The surface covered by the binder lies on the sigma subunit of an AP complex, where an exposed, largely hydrophobic helical patch adjoins a short strand bearing basic residues. The binder is a 67-residue minibinder that lays two helices against it.

Target sequence: MIYFLLLANKQGKIRLSKWYQNFTKKQKTKLQKEVVSLCLSRSQRSCNFIEWNDYKIIYRRYASLYFMICCDTEDNELIGLEIIHHFVEILDKYFGSVCELDIIFNFQKAYNVLDEVIIDGKLQDSSKKSILRSVGTQDFLILNAPETGTLNL

Starting binder sequence: SELKKALKEQLDRMENQLDAIDDVLEEYEEDEKADEELKKRLIEFRKEIKKEYEIFKKFYEELKKQN

This is the structural model for those sequences.
């Protein structure tokens, strides 16, 4: 079970956060600070997995961004890495060499992509094409159009 | 509540985004070589997000009153 995902820059500033469990605002603030601090303090030679407070934290740096997933200790850490890899691949398809400013200017698209990769705290086996289509306006129009054909082009 | 929960989540995302833009703008104020065109784009984008935020916040507060 994935509890949350964080995206931060090298200074530890949060750029994207998604929560799959009910946390209070106070809990979210504390977890963000602690998890980001743990991941940023690690040497480049350290394992990308941290066991902390009955959680498993999977993290990876991509360009100037840190991707962090917090999940159950029983979960396979390779699933967390696959999620990060898949998320980065889709973002690169959208933005071409995704950077911090791309996330800042396009935060809603970044969240939409994430919501297609992870549903109810579980990895979704979705193709890059299917996820890109779902976020695109065409798939939005199809999904929101009545079957009676009121959407005329 | 599914609508109320979704609106609250979207409001939280917009708040975090406004904070992220402010962080970058603060960094650009300290850097005399900062790209002025990019700084202007960030300021304009911040205005757009703030405008949408106030609309969603108003709807969220109205929804809370219907309880």
């Amino acid at each position: 079970m994935i509890y949350f995902l964080l995206l931060a820059n090298k200074q530890g500033k949060i750029r994207l956060s998604k929560w799959y469990q009910n946390f209070t605002k106070k809990q979210k603030t504390k977890l963000q600070k602690e998890v980001v601090s743990l991941c940023l303090s690690r040497s480049q030679r350290s394992c990308n997995f941290i066991e902390w407070n009955d959680y498993k934290i999977i993290y990876r740096r991509y360009a100037s961004l840190y991707f962090m997933i917090c999940c159950d200790t029983e979960d396979n850490e390779l699933i967390g890495l696959e999620i990060i890899h898949h998320f980065v691949e889709i973002l690169d398809k959208y933005f071409g060499s995704v950077c911090e400013l791309d996330i800042i200017f396009n935060f809603q698209k970044a969240y939409n992509v994430l919501d297609e990769v992870i549903i109810d705290g579980k990895l979704q086996d979705s193709s890059k094409k299917s996820i890109l289509r779902s976020v695109g306006t065409q798939d939005f129009l199809i999904l929101n159009a009545p079957e009676t054909g009121t959407l005329n082009l | 509540s599914e609508l109320k929960k979704a609106l609250k989540e979207q409001l939280d995302r917009m708040e975090n985004q406004l904070d992220a833009i402010d962080d970058v703008l603060e960094e650009y104020e300290e850097d005399e070589k900062a790209d002025e065109e990019l700084k202007k784009r960030l300021i304009e984008f911040r205005k757009e997000i703030k405008k949408e935020y106030e609309i969603f916040k108003k709807f969220y507060e109205e929804l809370k009153k219907q309880n």

Every structure and outcome here comes from prediction, with nothing measured.

At the start, the binder's first helix spans the target's strand, with salt bridges from binder Glu9 to target Lys18 and from binder Asp23 to target Arg15. The second helix covers the target's Leu101, Phe105 and Phe107. Each mutant is made from, and compared with, the working design, meaning the best so far.

What happens when A20S adds a hydroxyl group in the first helix?

Result: Predicted affinity holds about level, and the mutation is dropped. Binder Ala20 rests against target Arg15. Serine keeps that contact, reaches target Ile104, and hydrogen-bonds to target Arg15 and the Ile14 backbone. Meanwhile binder Asn16 loses its hydrogen bond to target Ser17, which may offset these additions.

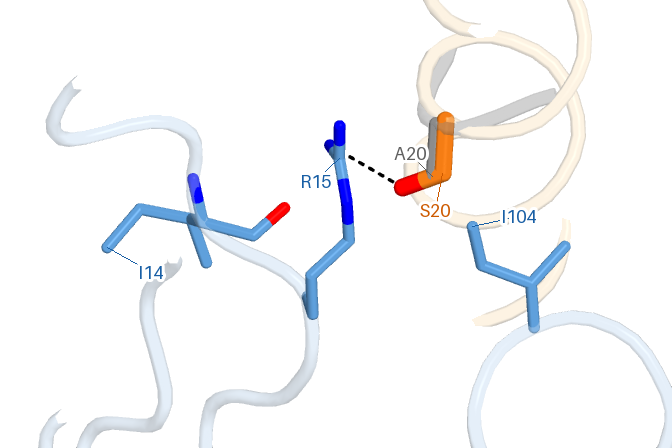
A20S, with the old side chain in gray, the new one in orange, and target Ile14, Arg15 and Ile104 in blue. These views use one predicted model apiece and draw its polar contacts as dashes; the description keeps to bonds found in a majority of the models.

How does F45L fare, replacing an aromatic ring in the second helix?

Result: The modelled interaction is essentially unchanged, so phenylalanine stays. Binder Phe45 touches the target's Phe105 and Phe107, while leucine reaches only Phe105. A smaller hydrophobic side chain appears adequate here.

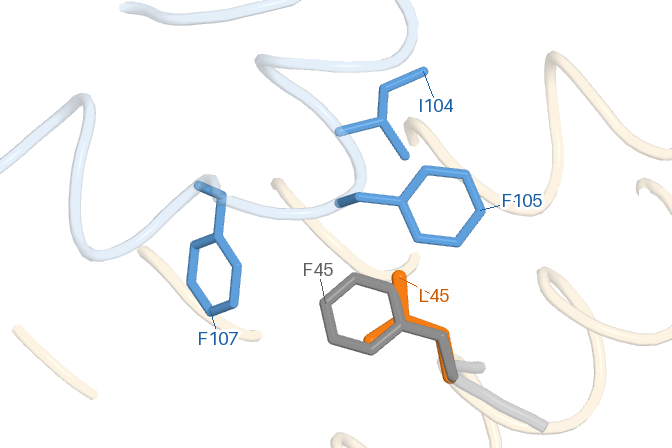
F45L beside target Ile104, Phe105 and Phe107.

What comes of M14L and L38P, one in each helix?

Result: The pair brings a predicted loss and is discarded. Binder Met14 originally grazes target Phe107, and binder Leu38 lies against target Leu101 and Phe105. The mutant cannot be placed reliably on the target. Proline tends to disrupt helices and is the likelier cause, but the two effects cannot be separated.

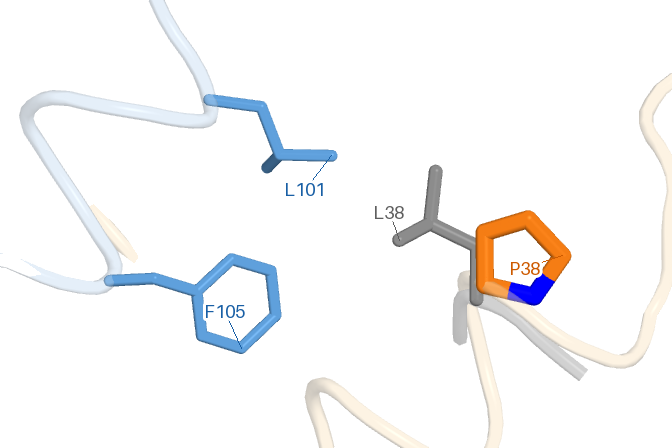
L38P with target Leu101 and Phe105.

Does it matter if Q17N shortens a first-helix amide by one carbon?

Result: There is a large predicted gain, and this mutant becomes the working design. Like glutamine, binder Asn17 hydrogen-bonds to the backbone of target Ile104 and touches target Phe107. It gives up its own packing against Ile104, but the binder repositions, bringing its Ala20 and Ile21 onto that residue. The shorter side chain plausibly allows a snugger fit while preserving the hydrogen bond.

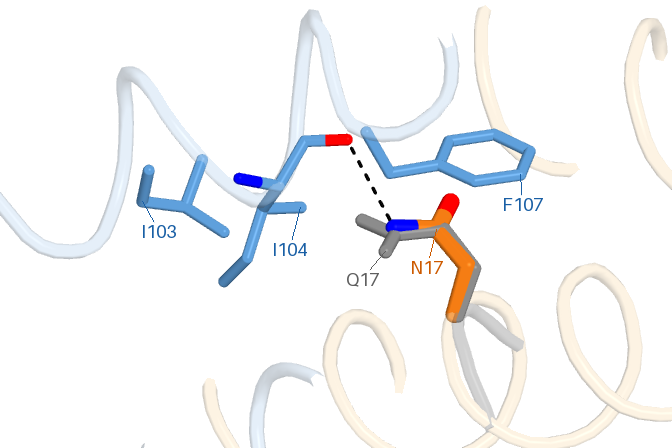
Q17N with target Ile103, Ile104 and Phe107, the old binder overlaid on the new pose.

What does L42F do by placing a ring in the second helix?

Result: Predicted affinity decreases sharply, and leucine stays. Binder Leu42 contacts target Phe105, and phenylalanine extends to Leu101 and Ile104 as well. However, the binder moves, separating its Ile21 from target Ile104 and its Leu38 from target Leu101. The ring seems to reach further at its neighbours' expense.

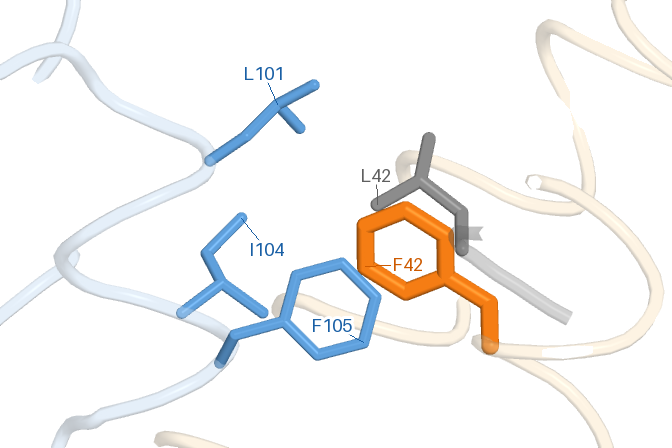
L42F among target Leu101, Ile104 and Phe105.

How do L38Y and R41T, a turn apart in the second helix, work out together?

Result: The modelled interaction gets much weaker, so neither is kept. Binder Leu38 and Arg41 both lean on target Phe105, with Leu38 also meeting Leu101. The mutant has no trustworthy bound arrangement. Tyrosine may crowd the patch, or threonine may be too short to cover it.

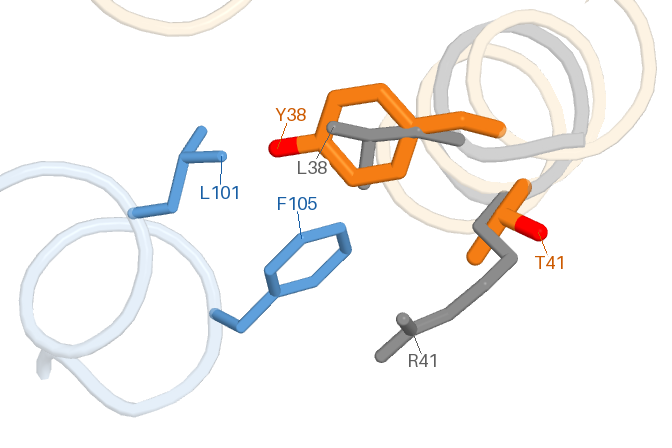
L38Y and R41T near target Leu101 and Phe105, the mutant overlaid on the earlier design's pose.

What follows when A20Y exchanges a methyl group for a phenol ring?

Result: A large predicted loss follows, and alanine remains. Binder Ala20 now nestles against target Arg15 and Ile104. Tyrosine hydrogen-bonds to the Arg15 backbone and trades Ile104 for target Phe107. The binder shifts, and although its Glu27 gains a salt bridge to target Arg15, its Glu9 and Gln10 lose their links to target Lys18 and Gln108. The ring probably levers the helix out of place.

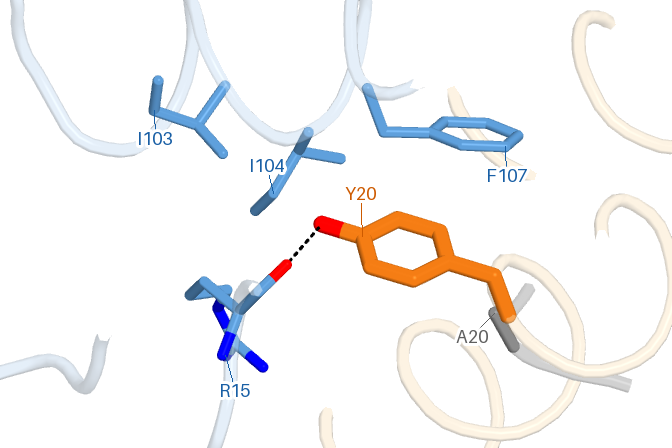
A20Y with target Arg15, Ile103, Ile104 and Phe107, the old binder overlaid on the new pose.

How does a smaller side chain, L42V, fare in the second helix?

Result: This mutant is set aside after a steep fall in predicted affinity. Valine still touches target Phe105, as leucine does, but binder Leu38 and Arg41 both lose hold of that ring. Leucine's length and shape seem to support the surrounding packing in a way that neither valine nor phenylalanine matches.

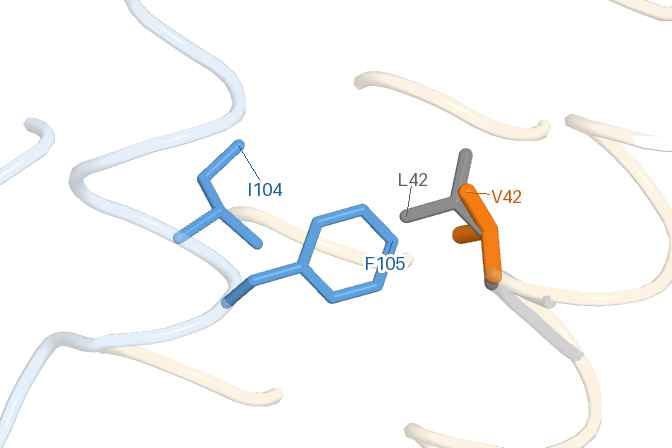
L42V beside target Ile104 and Phe105.

What is the effect of R13D, a charge reversal in the first helix, combined with E52D in the second?

Result: Predicted affinity decreases, and both are left behind. Binder Arg13 lies against target Phe107 and Tyr111, close to the like charge of target Lys18. Aspartate forms a salt bridge with Lys18, but loses Phe107 and sits near the negative target Asp115. The binder also moves, and its Glu9 loses its own bridge to Lys18. Binder position 52 has no lasting contact either way, so this exchange of charge partners is the likelier, though unproven, explanation.

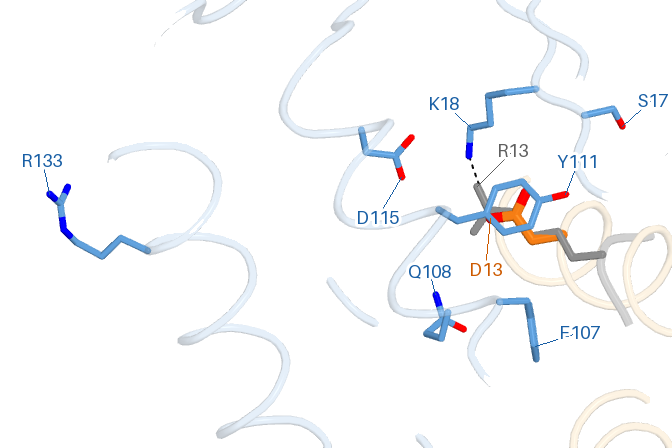
R13D with target residues including Lys18, Phe107, Tyr111 and Asp115.

What about A20T in the first helix together with E52L in the second?

Result: The pair gives a large predicted loss and is not retained. Threonine keeps alanine's contacts with target Arg15 and Ile104 and hydrogen-bonds to the target's Ile14 backbone. Leucine reaches target Thr148, where glutamate had no steady partner. As the binder shifts, its Glu27 replaces its Asp23 in the salt bridge to target Arg15. Threonine's branch may be awkward in a tight space, but leucine could also be responsible.

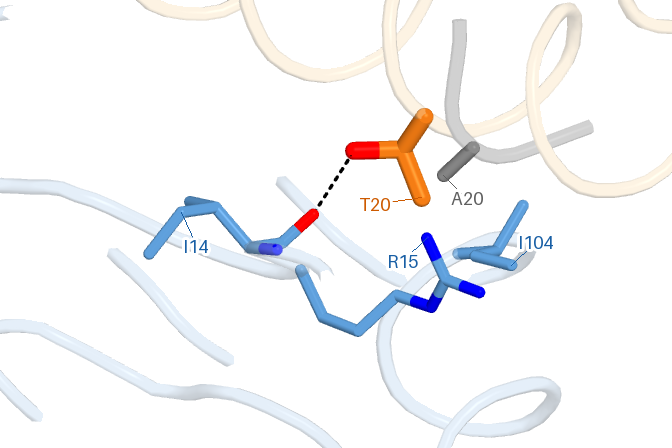
A20T beside target Ile14, Arg15 and Ile104.

Do E52A and F56Y, both late in the second helix, make a difference?

Result: Predicted affinity hardly moves, and the working design stands. Neither binder position holds a steady contact with the target before or after, which probably explains the indifference despite some repositioning.

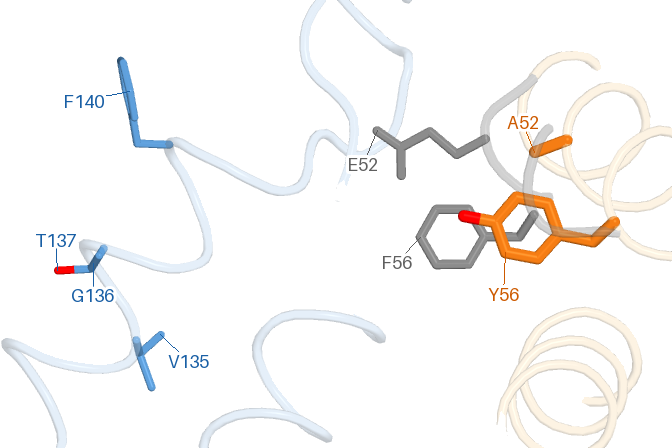
E52A and F56Y with target Val135, Gly136, Thr137 and Phe140.

What happens when I55K introduces a positive charge in that same stretch?

Result: The modelled interaction stays about as strong, and isoleucine is retained. The binder settles differently, but neither side chain engages the target consistently, so the charge appears to have nothing to act on.

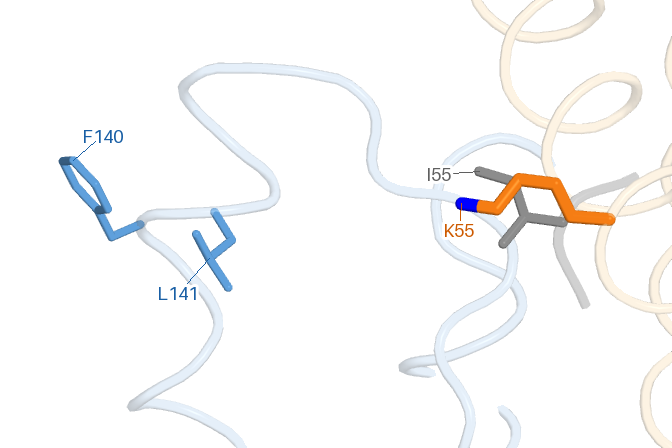
I55K with target Phe140 and Leu141.

How does R13H, putting an imidazole ring in the first helix, compare?

Result: Predicted affinity increases, making this the working design. Histidine keeps arginine's contacts with target Phe107 and Tyr111 and adds a hydrogen bond to the backbone of target Ser17. Being mostly uncharged, it presumably avoids both arginine's repulsion with target Lys18 and aspartate's with target Asp115.

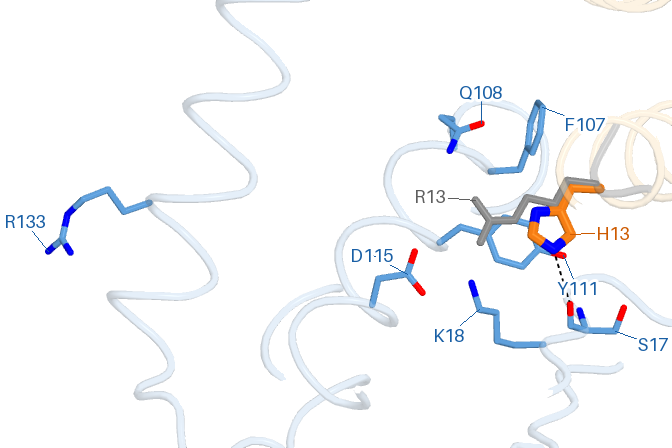
R13H with target residues including Ser17, Lys18, Phe107 and Tyr111.

What does D12E do by lengthening an acidic side chain in the first helix?

Result: There is no real predicted change, and aspartate stays. Binder Asp12 only brushes target Lys28, whereas glutamate forms a salt bridge with it. Binder Asn16 also switches its hydrogen bond from the target's Arg15 backbone to Ser17. Exposed salt bridges often contribute little because water competes for both charges, which may apply here.

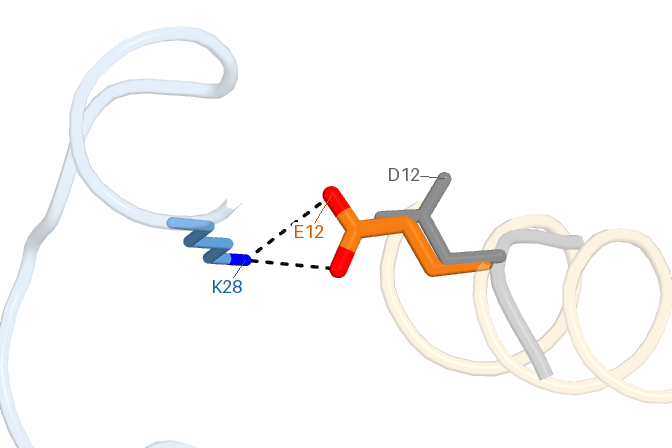
D12E beside target Lys28.

What comes of N16V and L38I, which put a branched hydrophobic residue in each helix?

Result: The modelled interaction gets stronger, and both mutations enter the working design. Binder Asn16 had hydrogen-bonded to the target's Arg15 backbone, while valine lightly touches target residues Ile14 through Ser17, and Tyr111. Binder Ile38 keeps leucine's contact with target Leu101 but not Phe105. Binder His13 also slips off target Phe107, and binder Val24 loosens from Leu101. These contacts do not explain the gain, and neither mutation can be credited alone.

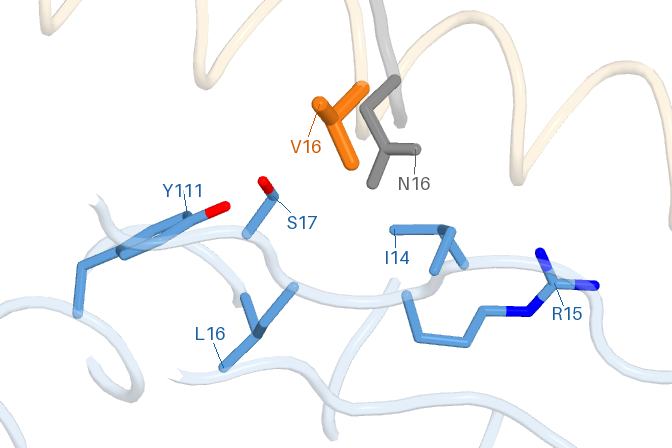
N16V with target Ile14, Arg15, Leu16, Ser17 and Tyr111.

What happens when V24G removes a side chain from the first helix?

Result: A predicted loss keeps valine in place. Binder Val24 only skims the target's Arg15, Glu100, Leu101 and Ile104. Glycine makes no lasting contact, and binder Ile21 loses target Ile104 too. Valine may fill useful space, or glycine's flexibility may unsettle the helix.

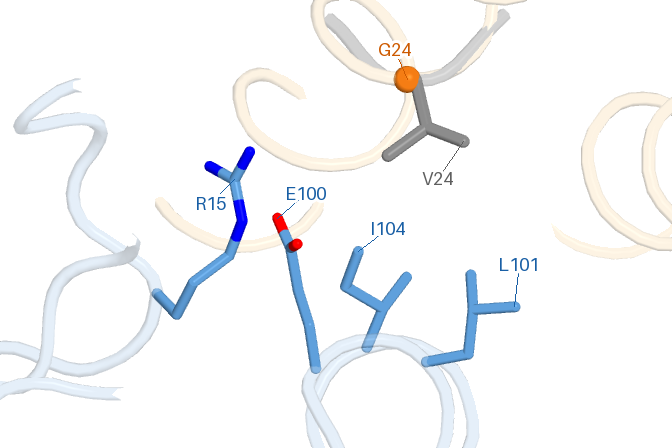
V24G with target Arg15, Glu100, Leu101 and Ile104.

How does L42F fare on the present working design, with isoleucine at binder position 38?

Result: The modelled interaction gets weaker, and the mutation is dropped. Phenylalanine again spreads beyond leucine's partner, target Phe105, to Leu101 and Ile104, while binder Ile38 and Ile21 respectively lose those residues. Seeing this on two backgrounds supports the idea that the ring displaces its neighbours.

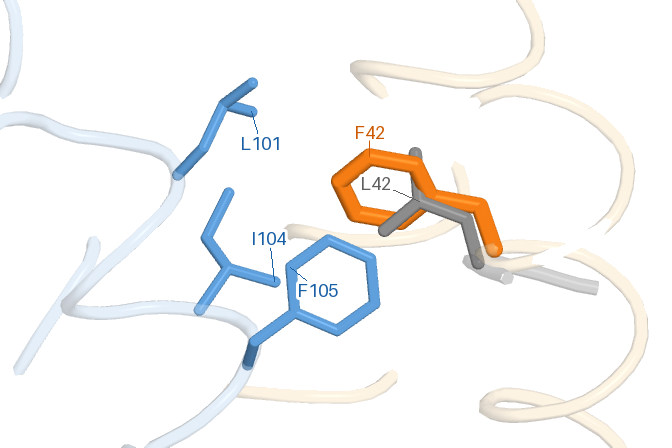
L42F with target Leu101, Ile104 and Phe105.

The best design overall carries R13H, N16V, Q17N and L38I. It has a confidently modelled interface and a large predicted gain over the start.

Final binder sequence: SELKKALKEQLDHMEVNLDAIDDVLEEYEEDEKADEEIKKRLIEFRKEIKKEYEIFKKFYEELKKQN

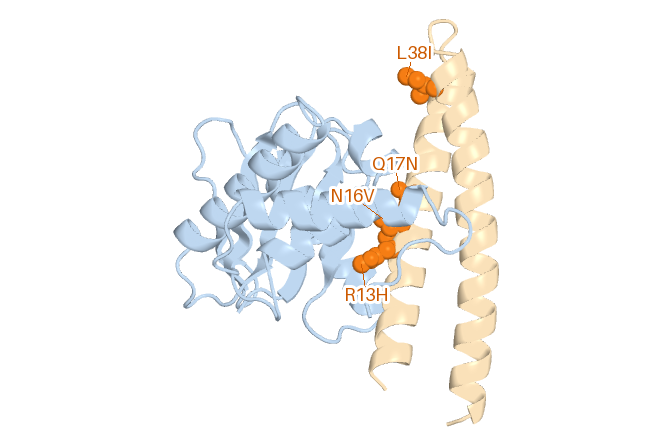
The final complex, with the target in pale blue, the binder in pale orange, and side chains that differ from the start as orange spheres.

For this target, the predictions favor close hydrophobic coverage of its Leu101, Ile104, Phe105 and Phe107. Binder Ile21, Ile38, Arg41, Leu42, Phe45 and Ile49 supply much of it. Binder position 42 prefers leucine to both valine and phenylalanine, whereas position 45 tolerates leucine in place of its ring.

In the binder's first helix, they favor a short amide at 17 to bond with the target's Ile104 backbone, histidine at 13 beside target Tyr111, a small residue at 20, and valine over glycine at 24. Valine at 16 and isoleucine at 38 are supported only as a pair. Around this core, binder Glu9, Gln10 and Asp23 keep polar links to target Lys18, Gln108 and Arg15, while binder positions 52, 55 and 56 offer no predicted gain in the mutants tried.

The predictions argue against large rings at binder positions 20 and 42 and, less directly, against aspartate at 13 and proline or tyrosine at 38. Above all, they disfavor a side chain that gains contacts of its own by pulling its neighbours away from the target.